Engineer: A lone phenylalanine, in a loop, is the only aromatic residue in a site rich in threonine. The target is a bacterial Ig-like domain-containing protein from Porticoccus sp., possibly just one domain of it, and the binder is a nanobody.

Target sequence: MTASAGTTTTTIDKRSGTLNNLQVWEKITVFSIISGDTTGAATVLLNGIIQKIIVKITDFTTGDGSVDVSLTDNGDNTIFSVTNLADPATHVFSVSESIASEVNIILGFTDPTAAETVTVTLRGI

Starting nanobody: QVQLQESGGGLVQSGGSLRLSCAASRNDVKFPSMGWYRQAPGNQRELVASITRSGSTYYVDSVKGRFTISRDIAENTVYLQMNSLNPEDTAVYYCKGSSVRRGILEDYWGKGTQVTVSS

Structure prediction before any mutation:
């Protein structure tokens, strides 16, 4: 994973495919954001169909924070984009995006005045 | 390569106004956020105001109500309108943008523009 201006911790891949179950995977990217940061980025390797994008944003201690989230593919095509996500909250989006390469997760945000976490979970088959 | 260039700094009397501009040398470089930072002598560079591509803004408490950040996405330019200036606003003001290429975050800083507020 390529780290952003803030510290990023990635928890990798769970894939479940057994009798009577669809094969499902999940990739979790955690952005640890510090004061003074305005942009975050990470790259996730994917081979499948993204069906859910889950964005969890922790509470800003002092500011009017908002988070813009976009995903691009290796060709710099925007495959997902949302703006002005509120905090604290968990946001769930249903999509259907076939990916056989790297996906770039790009965050644009105002300055959280304290440490904050944005967690982007990609789930699919 | 993209370069950021500030303009609009100068000397102004207390209570006056200045408008800073920061233009990117290329319109094809996207910045999810852009910001204005300032550095007074002997201090660390601090964030003054920032703005996302969607228009969400942040201001440090000492400038709220006096400064307004805006950007022109088409011209890849960010502005800082500074009103009711006081001597404590004296600093070199820097424009910053960060871009992402192939998952790599690169920071771009302008060379800075001096703002001096006389009493």
């Amino acid at each position: 994973m390529t780290a952003s201006a803030g510290t990023t911790t990635t928890t990798i891949d769970k894939r479940s495919g057994t009798l009577n179950n669809l094969q499902v995977w999940e990739k979790i990217t955690v952005f640890s954001i510090i004061s003074g940061d305005t942009t975050g980025a990470a790259t996730v390797l994917l081979n499948g169909i993204i069906q859910k994008i889950i964005v969890k944003i922790t509470d800003f201690t002092t500011g009017d924070g908002s988070v813009d989230v976009s995903l691009t593919d290796n060709g710099d095509n925007t495959i997902f984009s949302v703006t002005n996500l509120a905090d604290p909250a968990t946001h769930v989006f249903s999509v259907s995006e076939s990916i056989a390469s790297e996906v770039n997760i790009i965050l644009g945000f105002t300055d959280p005045t304290a440490a904050e976490t944005v967690t982007v979970t990609l789930r699919g088959i | 390569q993209v370069q950021l260039q500030e303009s609009g700094g100068g000397l102004v009397q207390s209570g006056g106004s200045l408008r800073l501009s920061c233009a990117a040398s290329r319109n094809d470089v996207k910045f999810p956020s852009m910001g204005w930072y300032r550095q007074a002598p002997g201090n660390q560079r601090e964030l003054v105001a920032s703005i996302t591509r969607s228009g969400s803004t942040y201001y440090v408490d000492s400038v709220k109500g006096r400064f307004t950040i805006s950007r022109d996405i088409a011209e890849n330019t960010v502005y800082l309108q500074m009103n009711s200036l006081n001597p404590e606003d004296t600093a070199v003001y820097y424009c910053k943008g960060s871009s992402v290429r192939r998952g790599i975050l690169e920071d771009y800083w302008g060379k800075g523009t001096q703002v001096t507020v006389s009493s």

How are we to read the comparisons?

Analyst: Every structure here, like every gain, loss or tie, is a computed estimate rather than a measurement. Numbering runs sequentially along each chain. Substitutions are in the binder, and each round builds on the best design so far.

Engineer: What does P32I+S33K do in CDR1?

Analyst: P32 rests against the target's T39 and I106, while S33 touches its T38 and hydrogen-bonds to that backbone. The pair gives a predicted loss, with no reliable placement on the target. Removing proline may loosen the loop, or lysine may be too long.

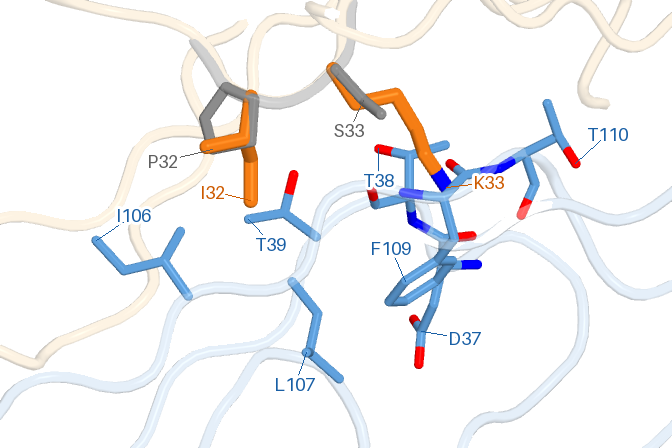
P32I+S33K overlaid on the earlier pose near target T38, T39 and I106, with old side chains gray, new ones orange and target residues blue. Only one of the repeated predictions is pictured each time, with dashes for its possible hydrogen bonds; some don't hold up in repeat predictions, and the text doesn't count them.

Engineer: And D107Y, in CDR3?

Analyst: D107 has no lasting contact with the target. The variant underperforms in silico, and its binding mode is uncertain. The contacts don't explain why.

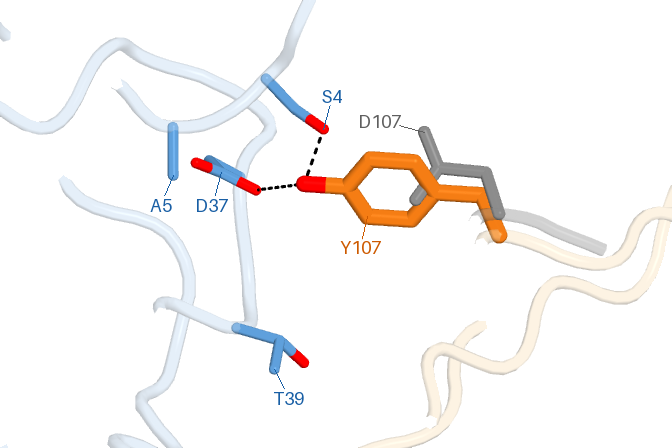
D107Y with target S4, A5, D37 and T39.

Engineer: How about P32V+S98E?

Analyst: P32 lies on target T39 and I106, and CDR3's S98 also meets T39. This is a predicted loss too, without a trustworthy pose. Both proline replacements have now lost ground, but each had a partner, and here glutamate might be repelled by the target's nearby D37.

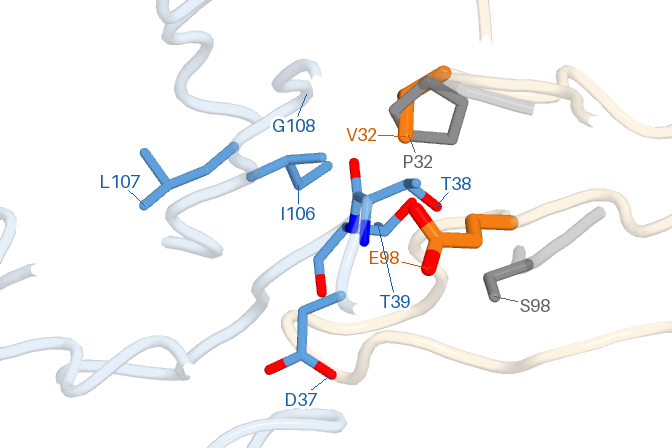
P32V+S98E overlaid on the earlier pose near target D37, T39 and I106.

Engineer: What happens with V100N+L105F?

Analyst: Both are in CDR3, V100 against target A41 and I106, and L105 against A5 and T39. The combination underperforms in silico and finds no dependable fit. A polar amide may suit the nonpolar patch poorly, or the aromatic ring may crowd its neighbours.

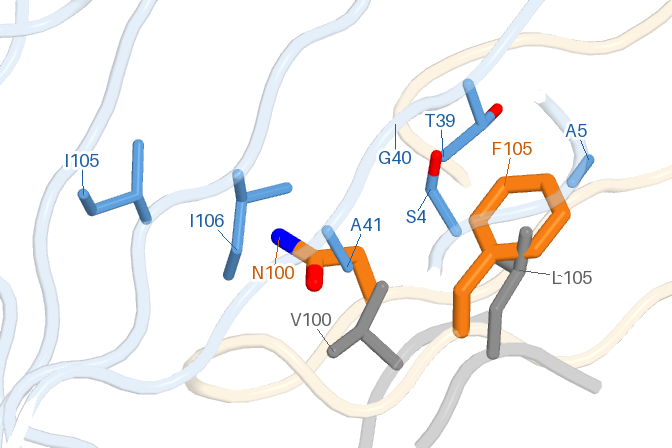
V100N+L105F overlaid on the earlier pose near target A5, T39, A41 and I106.

Engineer: And Y58F+L105I?

Analyst: Y58, in CDR2, lies along target T110, D111 and T113, while L105 touches A5 and T39. The result is a predicted gain, so both substitutions carry forward. F58 keeps T110 and D111 and trades T113 for T62, and I105 spreads over A3, T39, G40 and A41. The binder's R102 gains a backbone hydrogen bond to target T43, while its Y37 loses one to G36. Isoleucine's branched shape may fit this strand of small residues better, though the credit can't be divided.

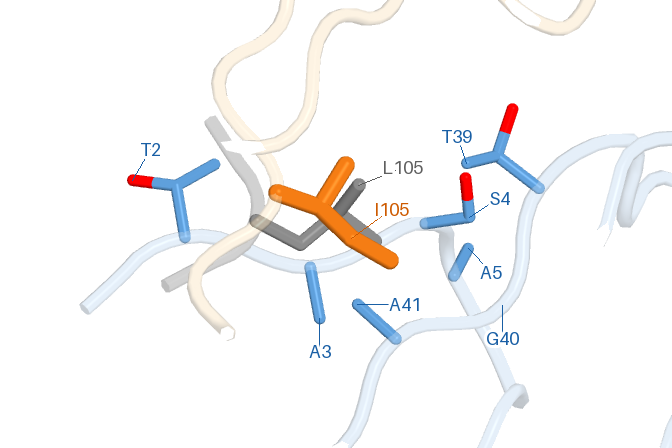
L105I with target A3, A5, T39, G40 and A41.

Engineer: What about S56G, in CDR2?

Analyst: S56 hydrogen-bonds to target S66 and N84. The prediction is essentially unchanged, so serine stays. G56 only grazes D64, S66 and T110, and the binder's F58 loses T110, but its R102 forms a salt bridge with the target's E102. Either the hydroxyl matters little or these changes offset one another.

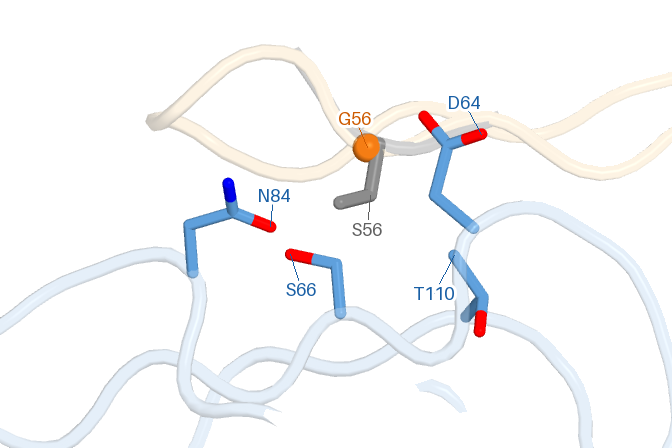
S56G with target D64, S66, N84 and T110.

Engineer: How does S54N+V100N fare?

Analyst: S54, in CDR2, bonds to target D68 through both backbone and side chain, and touches T83. V100 covers A41 and I106. The predicted loss is large, and no convincing pose emerges. V100N appears in both this setback and an earlier one, suggesting that the patch prefers a nonpolar partner, but asparagine may also crowd position 54.

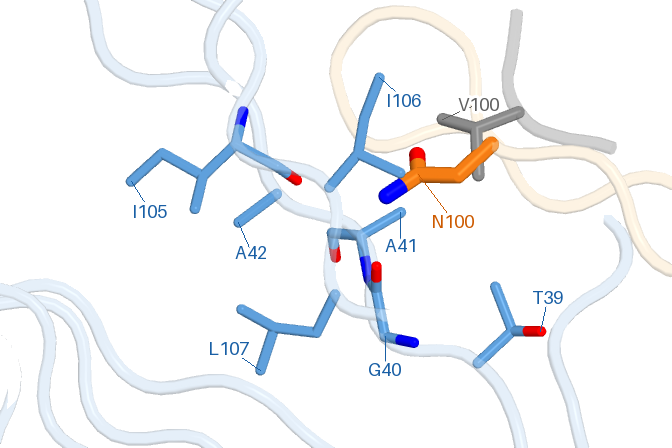
V100N overlaid on the earlier pose near target A41 and I106.

Engineer: And S33N by itself?

Analyst: S33 now hydrogen-bonds to target T38 and T39, including the T38 backbone. This variant outperforms in silico and becomes the best design so far. N33 stays against T38 and bonds to the backbone of target F109, while the binder's S98 slips off T39. The longer amide probably links two target loops, which seems worth more than serine's bonds.

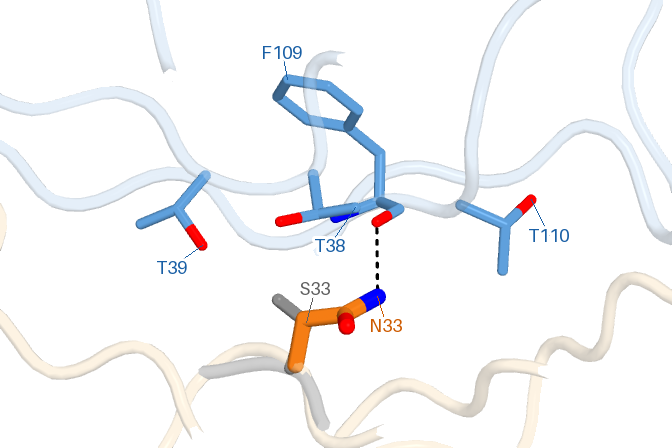
S33N with target T38, T39, F109 and T110.

Engineer: What comes of N33G+T52D?

Analyst: N33 spans target T38 and the F109 backbone, and CDR2's T52 leans on F109. The pair underperforms badly in silico, leaving the placement unresolved. Glycine cannot supply the amide's bond, and aspartate would put a negative charge near F109 and the acidic D68. Either could be responsible.

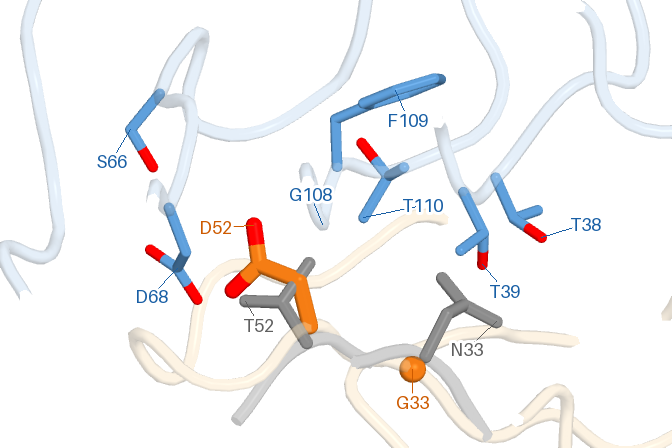
N33G+T52D overlaid on the earlier pose near target T38, D68 and F109.

Engineer: What about S54Y+S56Y?

Analyst: S54 engages target D68 and T83, and S56 bonds to S66. A large predicted loss follows, with no credible pose. The CDR2 turn probably sits too close to the target to accommodate both rings.

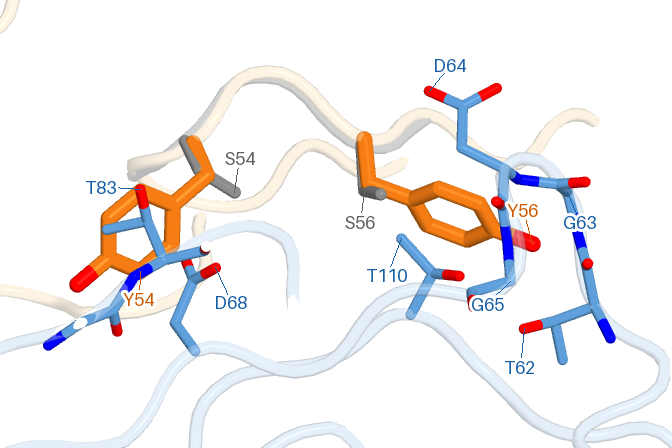
S54Y+S56Y overlaid on the earlier pose near target D64, D68, T83 and T110.

Engineer: And S56K+S98G?

Analyst: S56 has its bond to target S66, while S98 only brushes T38 and T39. In silico, this underperforms by a wide margin, and the complex is poorly defined. Lysine may be too bulky despite the target's nearby D64, or glycine may make CDR3 too flexible.

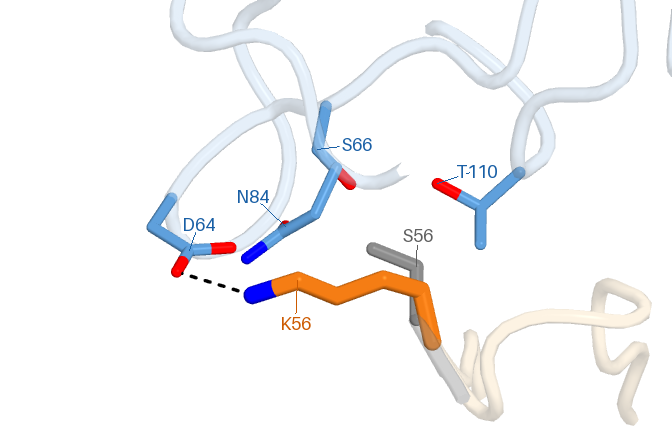
S56K with target D64, S66, N84 and T110.

Engineer: What does S54G+T57H do?

Analyst: S54 bonds to target D68 and touches T83, while T57, also in CDR2, skims G63, D64 and T110. Here there is a predicted gain, and both substitutions are kept. G54 hydrogen-bonds through its backbone to D68 and N84, and the binder's R53 adds a backbone bond to D68. H57 makes only glancing contact with D64 and T110. Dropping the side chain plausibly lets the turn settle closer, although histidine may contribute.

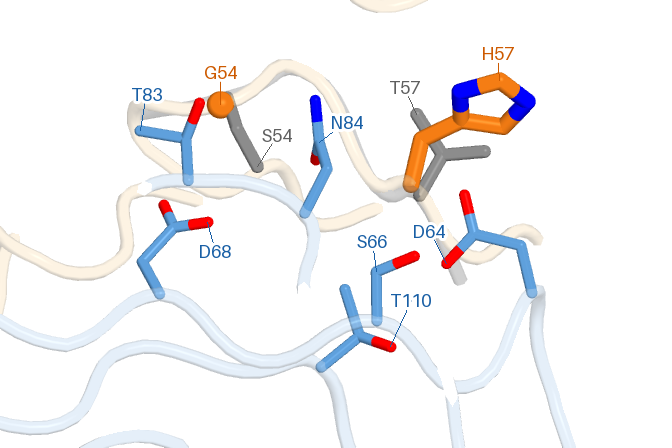
S54G+T57H with target D64, D68, T83, N84 and T110.

Engineer: And K30H+G54S?

Analyst: K30, in CDR1, hydrogen-bonds to target T78, and the G54 backbone bonds to D68 and N84. The predicted loss is steep. H30 makes no stable contact. S54 regains its side-chain bond to D68 and its contact with T83, and the binder's S56 bonds to S66, but the backbone bonds from position 54 to N84 and from R53 to D68 disappear. Histidine's shorter reach and a displaced turn could both count.

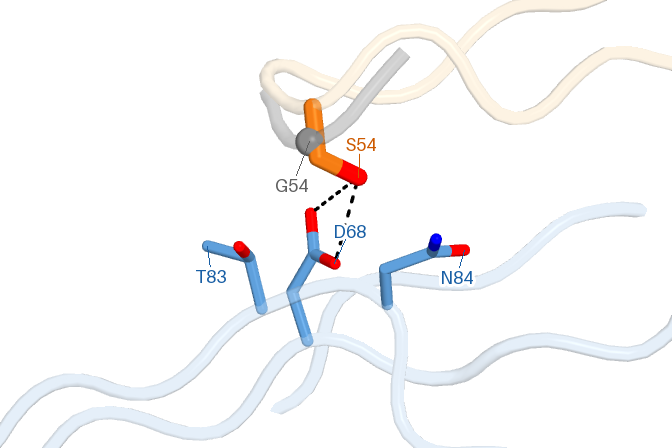
G54S with target D68, T83 and N84.

Engineer: How about G54W+G55S?

Analyst: G54 holds target D68 and N84 through its backbone, and its neighbour G55 hardly reaches N84. This strongly underperforms in silico, with no well-supported pose. Tryptophan likely overfills the space, and serine may strain a turn that suits glycine.

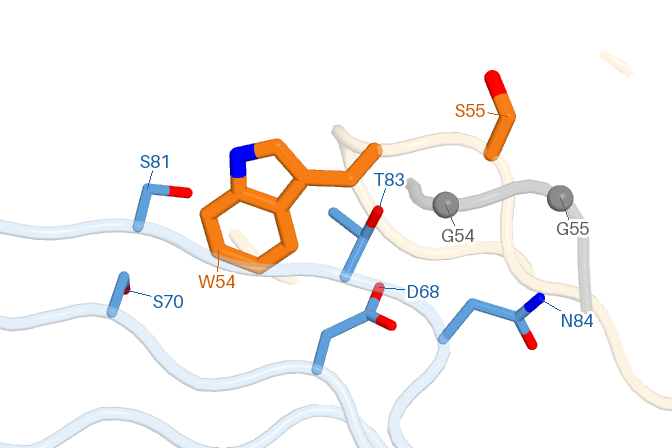
G54W+G55S with target D68, S70, S81, T83 and N84.

Engineer: What happens with G54S+S56A?

Analyst: G54 bonds to target D68 and N84, and S56 now bonds to D64. The outcome is a large predicted loss. S54 returns to D68 and T83, while A56 just brushes D64, S66 and T110. The binder also loses K30's bond to T78 and R53's bond to D68. That R53 bond vanishes in both G54S variants, which points toward serine displacing the turn, though neither isolates it.

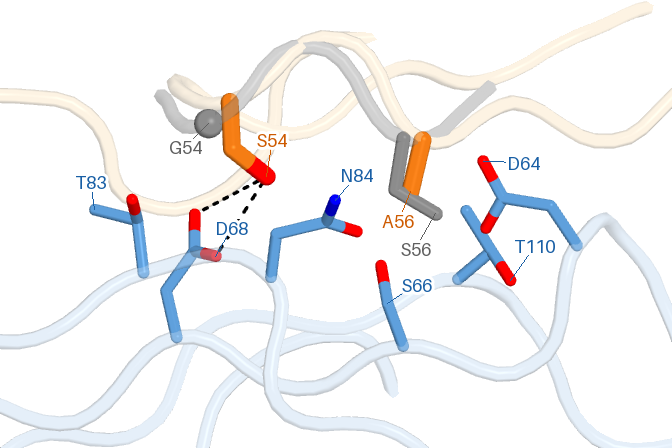
G54S+S56A with target D64, S66, D68, T83 and N84.

Engineer: And N33H?

Analyst: N33 touches target T38 and bonds to the F109 backbone. Histidine brings a predicted loss. It keeps T38 but misses the F109 bond, and the binder's framework residue L47 loses contact with target D111. The ring probably cannot match the amide's geometry.

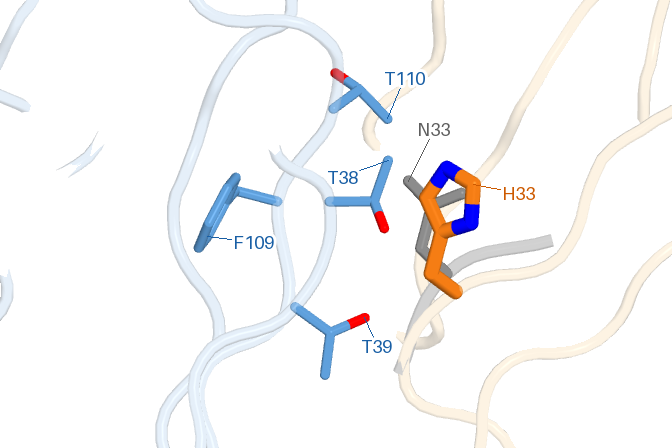
N33H with target T38, T39, F109 and T110.

Engineer: Which design is best overall?

Analyst: The one carrying S33N+S54G+T57H+Y58F+L105I. It far outperforms the starting nanobody in silico, and its interface is modelled with confidence.

Final nanobody: QVQLQESGGGLVQSGGSLRLSCAASRNDVKFPNMGWYRQAPGNQRELVASITRGGSHFYVDSVKGRFTISRDIAENTVYLQMNSLNPEDTAVYYCKGSSVRRGIIEDYWGKGTQVTVSS

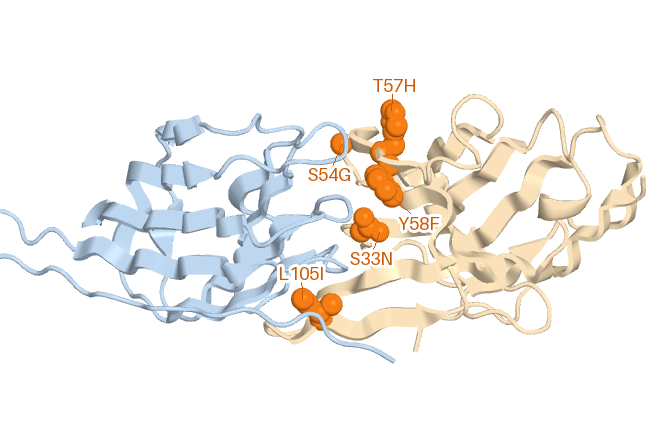
The whole final complex, with the target pale blue, the binder pale orange and side chains that differ from the start as orange spheres.

Engineer: So what does this target want from a binder?

Analyst: The predictions favor compact nonpolar side chains over the target's T39, G40, A41 and I106, supplied by the binder's P32, V100 and I105. They favor asparagine at binder position 33, touching T38 and bonding to the F109 backbone, which is the only gain traced to a single substitution.

In CDR2 they favor a close-fitting turn, with G54 and the R53 backbone meeting target D68, G54 also reaching N84, and a small residue at 56. The binder's T52 bonds to D68 and rests on F109, its F58 covers T110, its L47 meets D111, and its K30 reaches T78.

They disfavor histidine at 33 and tyrosine at 107. On the weaker evidence of paired substitutions, they also argue against bulk at 54 to 56, a return to serine at 54, acidic residues at 52 or 98, asparagine at 100, and replacing P32.